# Fitting a nanobody to a bacterial cupin

The site on this bacterial cupin poses a mixed chemical problem: acidic side chains and histidines cluster together, with basic residues and nonpolar patches nearby. A binder has to cover this surface while compensating polar groups for the water they lose.

Target sequence: MNIAVYEFAGEGMQRVFENEKWTVGIKNWKPANDVTGIDCLERHNKTDELFVLVEGACTLVYANEEKNGLVFGAVHMQPNKVYNIPAALWHNTITRKGTKMILIEDSNTSMNNSDILELKEEQIAELRSLA

Starting nanobody (VHH) sequence: EVQLVESGGGLVQPGGSLRLSCAASGFTFSKFHMSWVRQAPGKGLEWVATIGRRGNSTDYVDSVKGRFTISRDNAKKSLYLQMNSLRAEDTAVYYCAKDGETDMSPDFEYRGQGTLVTVSS

This is the structural model for those sequences.
Amino acid sequence: MNIAVYEFAGEGMQRVFENEKWTVGIKNWKPANDVTGIDCLERHNKTDELFVLVEGACTLVYANEEKNGLVFGAVHMQPNKVYNIPAALWHNTITRKGTKMILIEDSNTSMNNSDILELKEEQIAELRSLA
Amino acid sequence: EVQLVESGGGLVQPGGSLRLSCAASGFTFSKFHMSWVRQAPGKGLEWVATIGRRGNSTDYVDSVKGRFTISRDNAKKSLYLQMNSLRAEDTAVYYCAKDGETDMSPDFEYRGQGTLVTVSS
Repeated sequence: MNIAVYEFAGEGMQRVFENEKWTVGIKNWKPANDVTGIDCLERHNKTDELFVLVEGACTLVYANEEKNGLVFGAVHMQPNKVYNIPAALWHNTITRKGTKMILIEDSNTSMNNSDILELKEEQIAELRSLA
Repeated sequence: EVQLVESGGGLVQPGGSLRLSCAASGFTFSKFHMSWVRQAPGKGLEWVATIGRRGNSTDYVDSVKGRFTISRDNAKKSLYLQMNSLRAEDTAVYYCAKDGETDMSPDFEYRGQGTLVTVSS
């Protein structure tokens, strides 16, 4: 038996490993995560995600729902750190071309427990300003 | 069930033009970024262009910038690729592809059967 090795060099995300507990993706740059293409947030209502920056640049954007709307924040990732996106947090990534990341999530994550929020133009402009 | 049907490919001389079309069904077309990807004979899949869900954001692989134009018509649930100034290296099967729904949905997994573009003298 051998140690398995997984890789992905294309644009966007591929799931490279799954078992009953973990799903691991390699997520490279794609247009929808570029500063010019970003237009939505997502959340996973029952599961956390872990993000690791391997190469390039990524801003983790997030939002909290408050009485009068969303309040945005950002974390500029550094290599060699693990970032936890806790369950139910609105988030997305803004990346530059050449960015490579590893994503890890609970295998129970699906569209049944996730939401997508399309943003208005003023919200998109705010997200872009945080990158 | 997601269905994407590409058409408009064919044989064309270098410097010529083609317009590819993609008819989409089985999902809410206007909620997704849409892409064209291609596969040259014996090669892996290459991303070509992406258009945002409202049609006002586009991006292209460097080798086609200025020659190819991606567009969409959300009312007709259709995606298009205008290809001008075609070169021999553009020869490939072209696929219409839907972006993934979440950050852990595979990208370009849902695509049609493709349409062949051959650029040859």

All structures and binding outcomes here are a computer model's predictions, not measurements. Numbering is sequential along each chain and follows no antibody scheme. Each variant is made from, and compared with, the best design so far.

## Thr50Arg

Problem: Thr50, in the binder's CDR2, rests against target Pro31. What does arginine do here?

Solution: Predicted affinity decreases sharply, and the model finds no reliable pose. A long, charged side chain probably fits poorly against the proline ring.

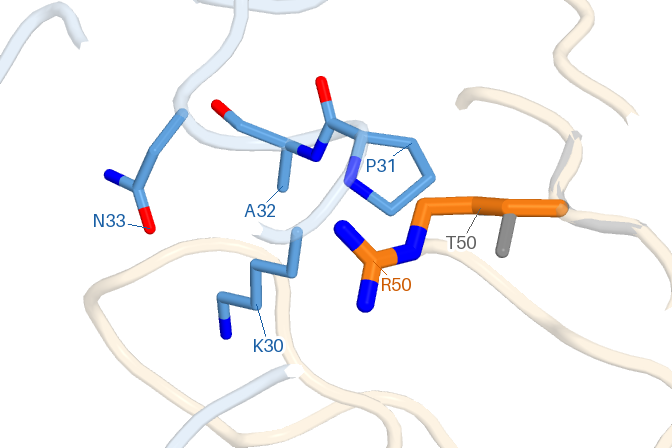
Thr50Arg overlaid on the earlier pose near target Lys30, Pro31 and Ala32, with the old side chain gray, the new one orange and target residues blue. Throughout, dashed lines are the polar contacts of just the one model drawn; some don't hold up in repeat predictions, and the text doesn't count them.

## Thr50Tyr + Asp103Lys

Problem: Thr50 touches target Pro31, while CDR3's Asp103 hydrogen-bonds to target His44 and His91 near Glu42, Glu49 and Glu105. How do a ring and a charge reversal fare?

Solution: The variant is a far poorer predicted binder, with no dependable placement. Lysine might seem suited to the glutamates, but its effect cannot be separated from tyrosine's.

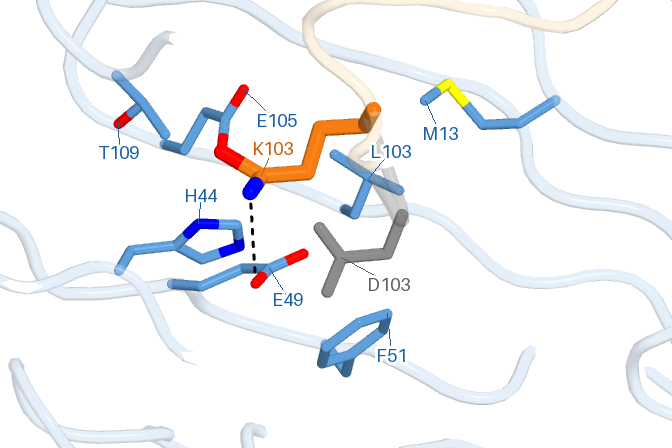
Asp103Lys near target His44, Glu49 and Glu105.

## Met104Asp + Pro106Val

Problem: In CDR3, Met104 lies against target residues including Met13, Leu103 and Glu105, and Pro106 meets target Arg15. What follows from replacing both?

Solution: The pair underperforms badly in silico, leaving the pose uncertain. Aspartate may repel nearby target acids, or losing proline may loosen the loop.

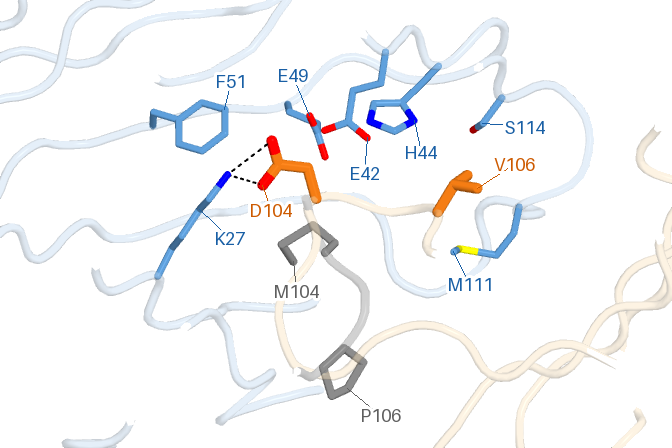
Met104Asp + Pro106Val with target Lys27, Glu42, His44 and Glu49.

## His33Trp

Problem: His33 in CDR1 touches target Ala32. What happens with a larger ring system?

Solution: Predicted affinity increases, and Trp33 is carried forward. It covers target Pro31, Ala32, Gly37 and Asp39 and hydrogen-bonds to Asp39. This broader fit apparently outweighs losses elsewhere, including salt bridges to target Glu118 and Lys30.

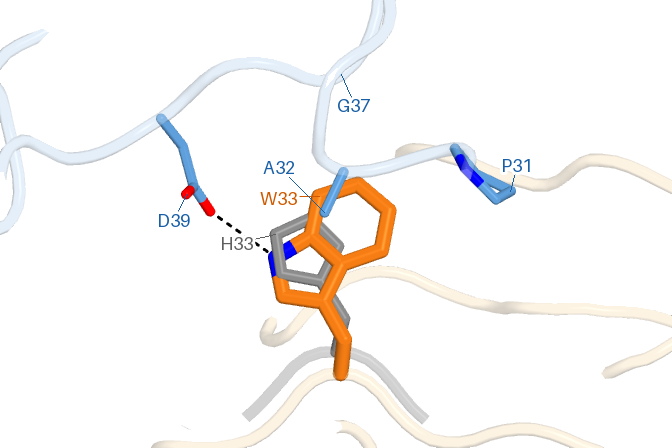
His33Trp beside target Pro31, Ala32, Gly37 and Asp39.

## Trp33Tyr + Glu101Met

Problem: Trp33 spans that patch, and CDR3's Glu101 contacts target Met111. How do tyrosine and methionine compare?

Solution: By the model, this variant is much less likely to bind, and no clear pose emerges. Tyrosine may not match the indole's reach, though either substitution could be responsible.

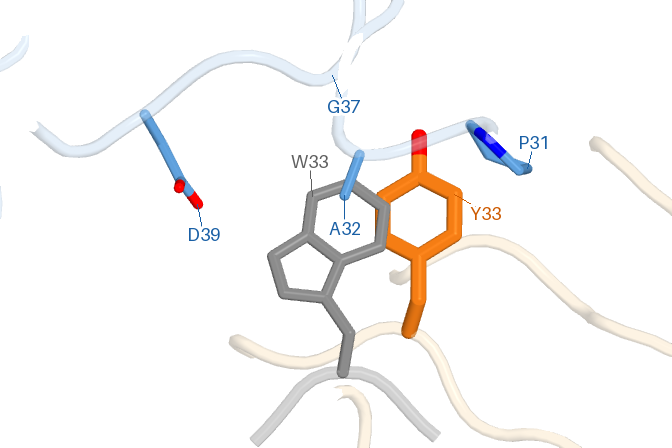
Trp33Tyr beside target Pro31, Ala32, Gly37 and Asp39.

## Ser105Met

Problem: Ser105 in CDR3 only grazes target Met13 and Arg15. What does a longer, nonpolar side chain change?

Solution: Predicted affinity decreases greatly. Met105 makes the same marginal contacts, while binder Met104 loses its packing against target Met13 and Ile104, suggesting a disturbed loop.

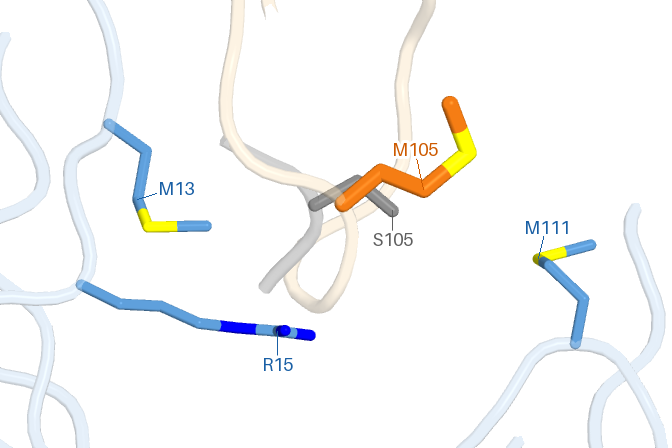
Ser105Met near target Met13, Arg15 and Met111.

## Arg54Lys + Met104Ser + Ser105Glu

Problem: CDR2's Arg54 now has no lasting target contact, and Ser105 has little. Binder Met104 sits against target Met13, Leu103, Ile104 and Glu105. What comes of changing all three?

Solution: The combination outperforms in silico and becomes the best design so far. Ser104 keeps the backbone hydrogen bond to target Arg15 and adds hydrogen bonds to target His44 and Glu105. The binder's own Glu105 meets target Met111, and binder Thr102 gains contact with target Glu42 and Ile116. A small hydroxyl plausibly suits these polar neighbors, but this variant cannot assign credit.

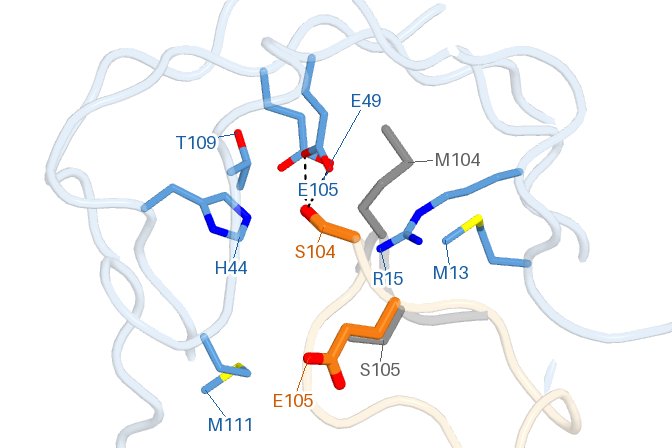
Met104Ser + Ser105Glu with target Arg15, His44, Glu105 and Met111.

## Trp33Ile

Problem: Binder Trp33 offers a flat surface to the target's Pro31 patch and a hydrogen bond to its Asp39. How does a branched aliphatic side chain fare?

Solution: The result is a much poorer predicted binder that the model cannot place reliably. Hydrophobicity alone seems insufficient, since isoleucine has neither a ring nor a side-chain hydrogen-bond donor.

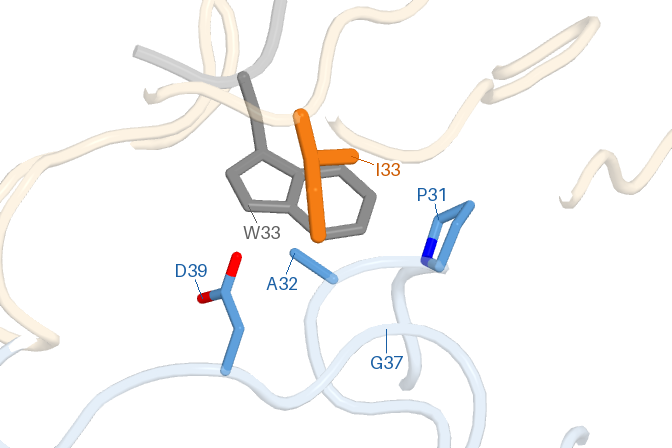
Trp33Ile beside target Pro31, Ala32, Gly37 and Asp39.

## Phe32Ile + Phe108Met

Problem: CDR1's Phe32 makes no consistent target contact, and CDR3's Phe108 just brushes target Glu11. What happens without these rings?

Solution: The variant is more likely to bind, by the model, and both substitutions are kept. Ile32 still lacks a stable contact, Met108 settles against target Glu11, and binder Asp99 regains its salt bridge to target Lys30. Methionine's flexibility may ease packing, although Ile32 could contribute indirectly.

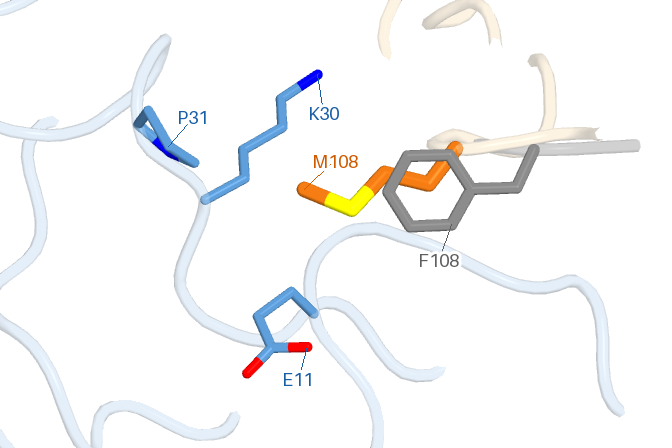
Phe108Met near target Glu11, Lys30 and Pro31.

## Trp33Arg + Lys54Arg + Asp103Ser

Problem: Trp33 covers the target's Pro31 patch, and Lys54 skims target Glu118. Binder Asp103 forms a salt bridge to target Lys27 and a hydrogen bond to target His44. How does this trio fare?

Solution: It underperforms heavily in silico, without a trustworthy pose. Losing the indole, the carboxylate or both could explain this.

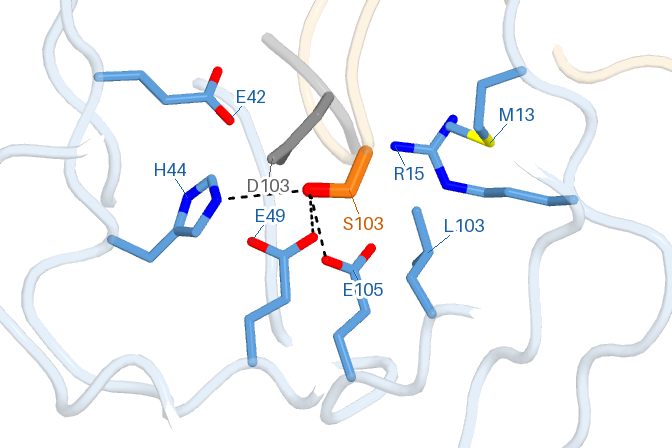
Asp103Ser near target Glu42, His44, Glu49 and Glu105.

## Asp59Asn + Glu101Leu + Asp107Ile

Problem: CDR2's Asp59 touches target Pro31, and Glu101 touches target Met111. CDR3's Asp107 pairs with target Lys30 and hydrogen-bonds to target Met13 and Gln14. What does neutralizing these acids do?

Solution: Predicted affinity decreases steeply, and the binding mode is unresolved. Disruption of Asp107's polar network is a plausible cause, though it is not isolated here.

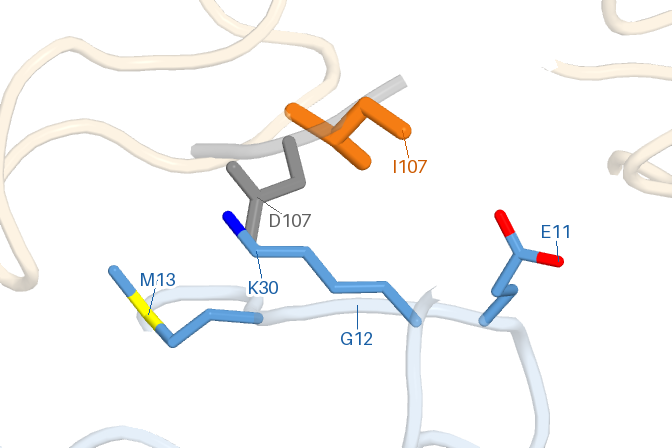
Asp107Ile with target Glu11, Gly12, Met13 and Lys30.

## Glu105Met

Problem: Binder Glu105 now only lightly contacts target Met13, Arg15 and Met111. How does methionine behave in this altered loop?

Solution: Binding becomes far less likely, by the model. Met105 remains peripheral. Framework Trp47 gains a hydrogen bond to target Glu11 but leaves target Trp29 and Pro31, and binder Asp107 loses its backbone bond to target Gln14. As before, methionine here seems to unsettle contacts elsewhere.

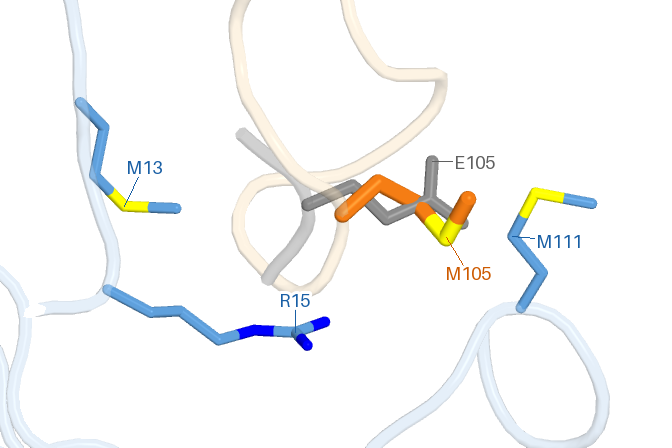
Glu105Met near target Met13, Arg15 and Met111.

## Arg53Tyr

Problem: Arg53 in CDR2 forms salt bridges with target Asp39 and Glu118. What is the effect of an aromatic replacement?

Solution: Tyrosine makes a far poorer predicted binder, with no convincing pose. The acidic pair probably needs a positive partner.

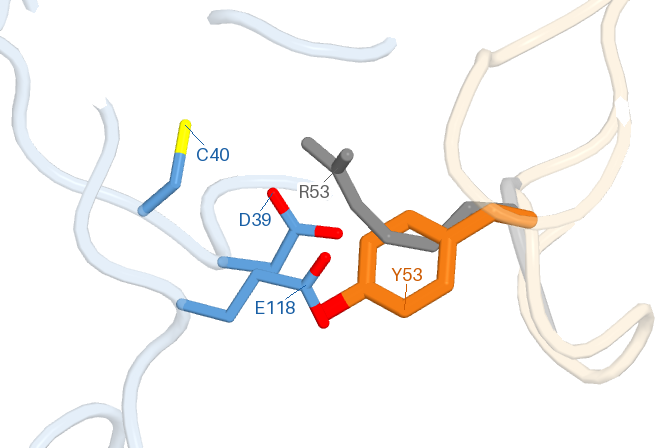
Arg53Tyr overlaid on the earlier pose beside target Asp39, Cys40 and Glu118.

## Ser104Met

Problem: Binder Ser104 hydrogen-bonds to target Glu105 and, through the backbone, to target Arg15. What happens when the original methionine returns alone?

Solution: Predicted affinity decreases. Met104 keeps the backbone bond and contacts target Thr23, Leu103 and Glu105, but the hydrogen bond to that glutamate disappears. Binder Thr102 also loses target Ile116, and binder Asp103 loses its bridge to target Lys27. In this background, a small polar side chain appears more useful than extra packing.

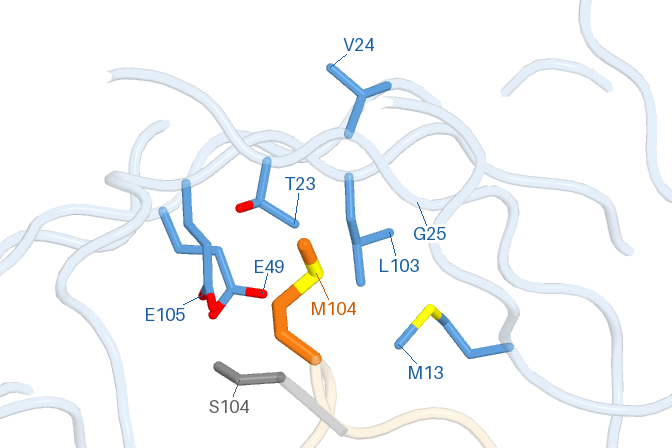
Ser104Met among target Met13, Thr23, Leu103 and Glu105.

## Gly52Ser + Ser104Met + Met108Phe

Problem: CDR2's Gly52 has no persistent target contact, Ser104 bonds to target Arg15 and Glu105, and Met108 rests on target Glu11. How does a new serine combine with two reversions?

Solution: The variant underperforms in silico. Ser52 finds no stable partner, Met104 contacts target Met13, Thr23, Leu103 and Glu105, and Phe108 scarcely reaches target Glu11. Salt bridges to target Lys27 and Lys30 are lost, which may explain the decline.

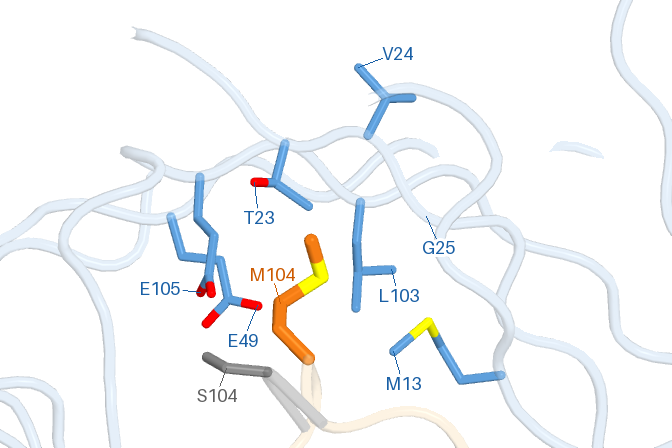
Ser104Met, within the triple variant, among target Met13, Thr23, Leu103 and Glu105.

## Asp107His

Problem: Binder Asp107 pairs with target Lys30 and hydrogen-bonds to target Met13 and Gln14. What does histidine do in its place?

Solution: By the model, it is much less likely to bind. His107 touches target Glu11, Gly12 and Lys30 and retains the backbone-to-backbone bond with Met13, but loses the salt bridge and the other hydrogen bonds. Binder Trp47 and Met108 also lose packing, although Asp59 gains a bridge to target Lys97. The carboxylate probably helps position this part of the interface.

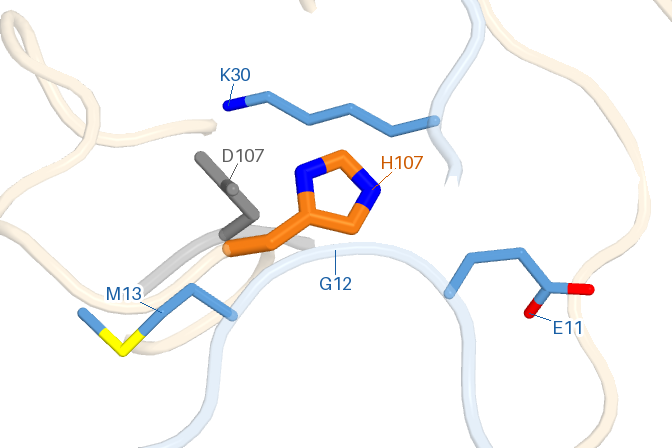
Asp107His with target Glu11, Gly12, Met13 and Lys30.

## Arg53Gln

Problem: Binder Arg53 bridges target Asp39 and Glu118. How does a flexible, neutral hydrogen-bond donor compare?

Solution: Predicted affinity decreases drastically, and the model settles on no pose. Together with the tyrosine result, this suggests that arginine's charge, and perhaps its reach, matter here.

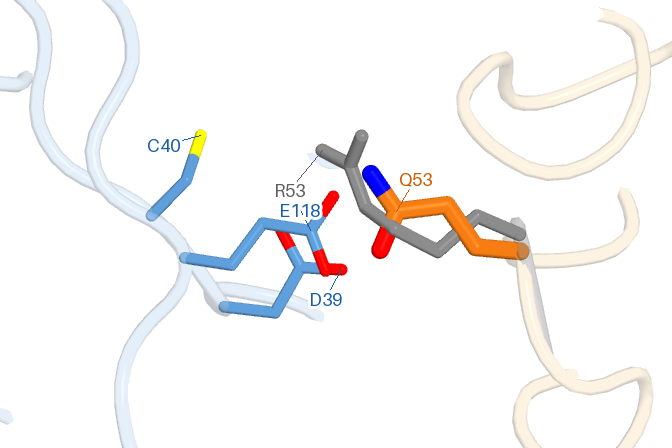
Arg53Gln overlaid on the earlier pose beside target Asp39, Cys40 and Glu118.

## What this target wants from a binder

The best design overall carries Phe32Ile + His33Trp + Arg54Lys + Met104Ser + Ser105Glu + Phe108Met. It is a far better predicted binder than the start, with a confidently modelled interface.

Final sequence: EVQLVESGGGLVQPGGSLRLSCAASGFTFSKIWMSWVRQAPGKGLEWVATIGRKGNSTDYVDSVKGRFTISRDNAKKSLYLQMNSLRAEDTAVYYCAKDGETDSEPDMEYRGQGTLVTVSS

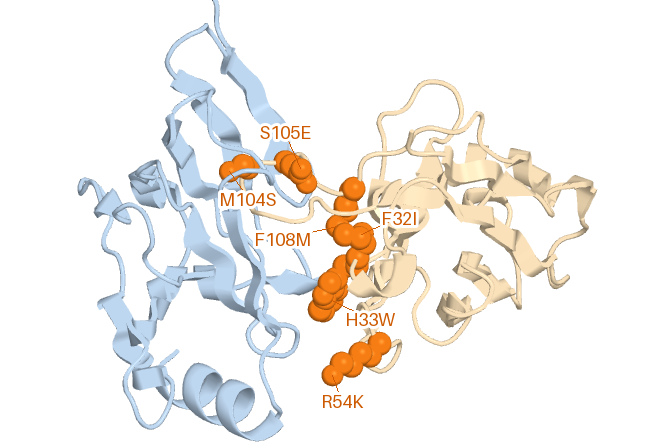
The final complex, with the target pale blue, the binder pale orange and side chains that differ from the start as orange spheres.

The predictions favor a broad, hydrogen-bonding ring at binder position 33, where tryptophan covers target Pro31, Ala32, Gly37 and Asp39. They also favor arginine at 53 facing target Asp39 and Glu118, aspartate at 107 facing target Lys30, and a small hydroxyl at 104 facing target Glu105. Single substitutions support each of these preferences, as well as compact threonine over arginine at 50.

Binder Asp103, beside target Lys27 and His44, and flexible Met108, against target Glu11, also appear useful, but they are changed only alongside other residues. Framework Trp47 and CDR3's Asp99 and Thr102 add contacts whose importance is untested.

The predictions argue against a bulky cation at binder position 50, neutral replacements at 53, isoleucine at 33 and loss of the carboxylate at 107. They also disfavor methionine at 105, a reminder that a residue making little contact itself can still affect the rest of the interface.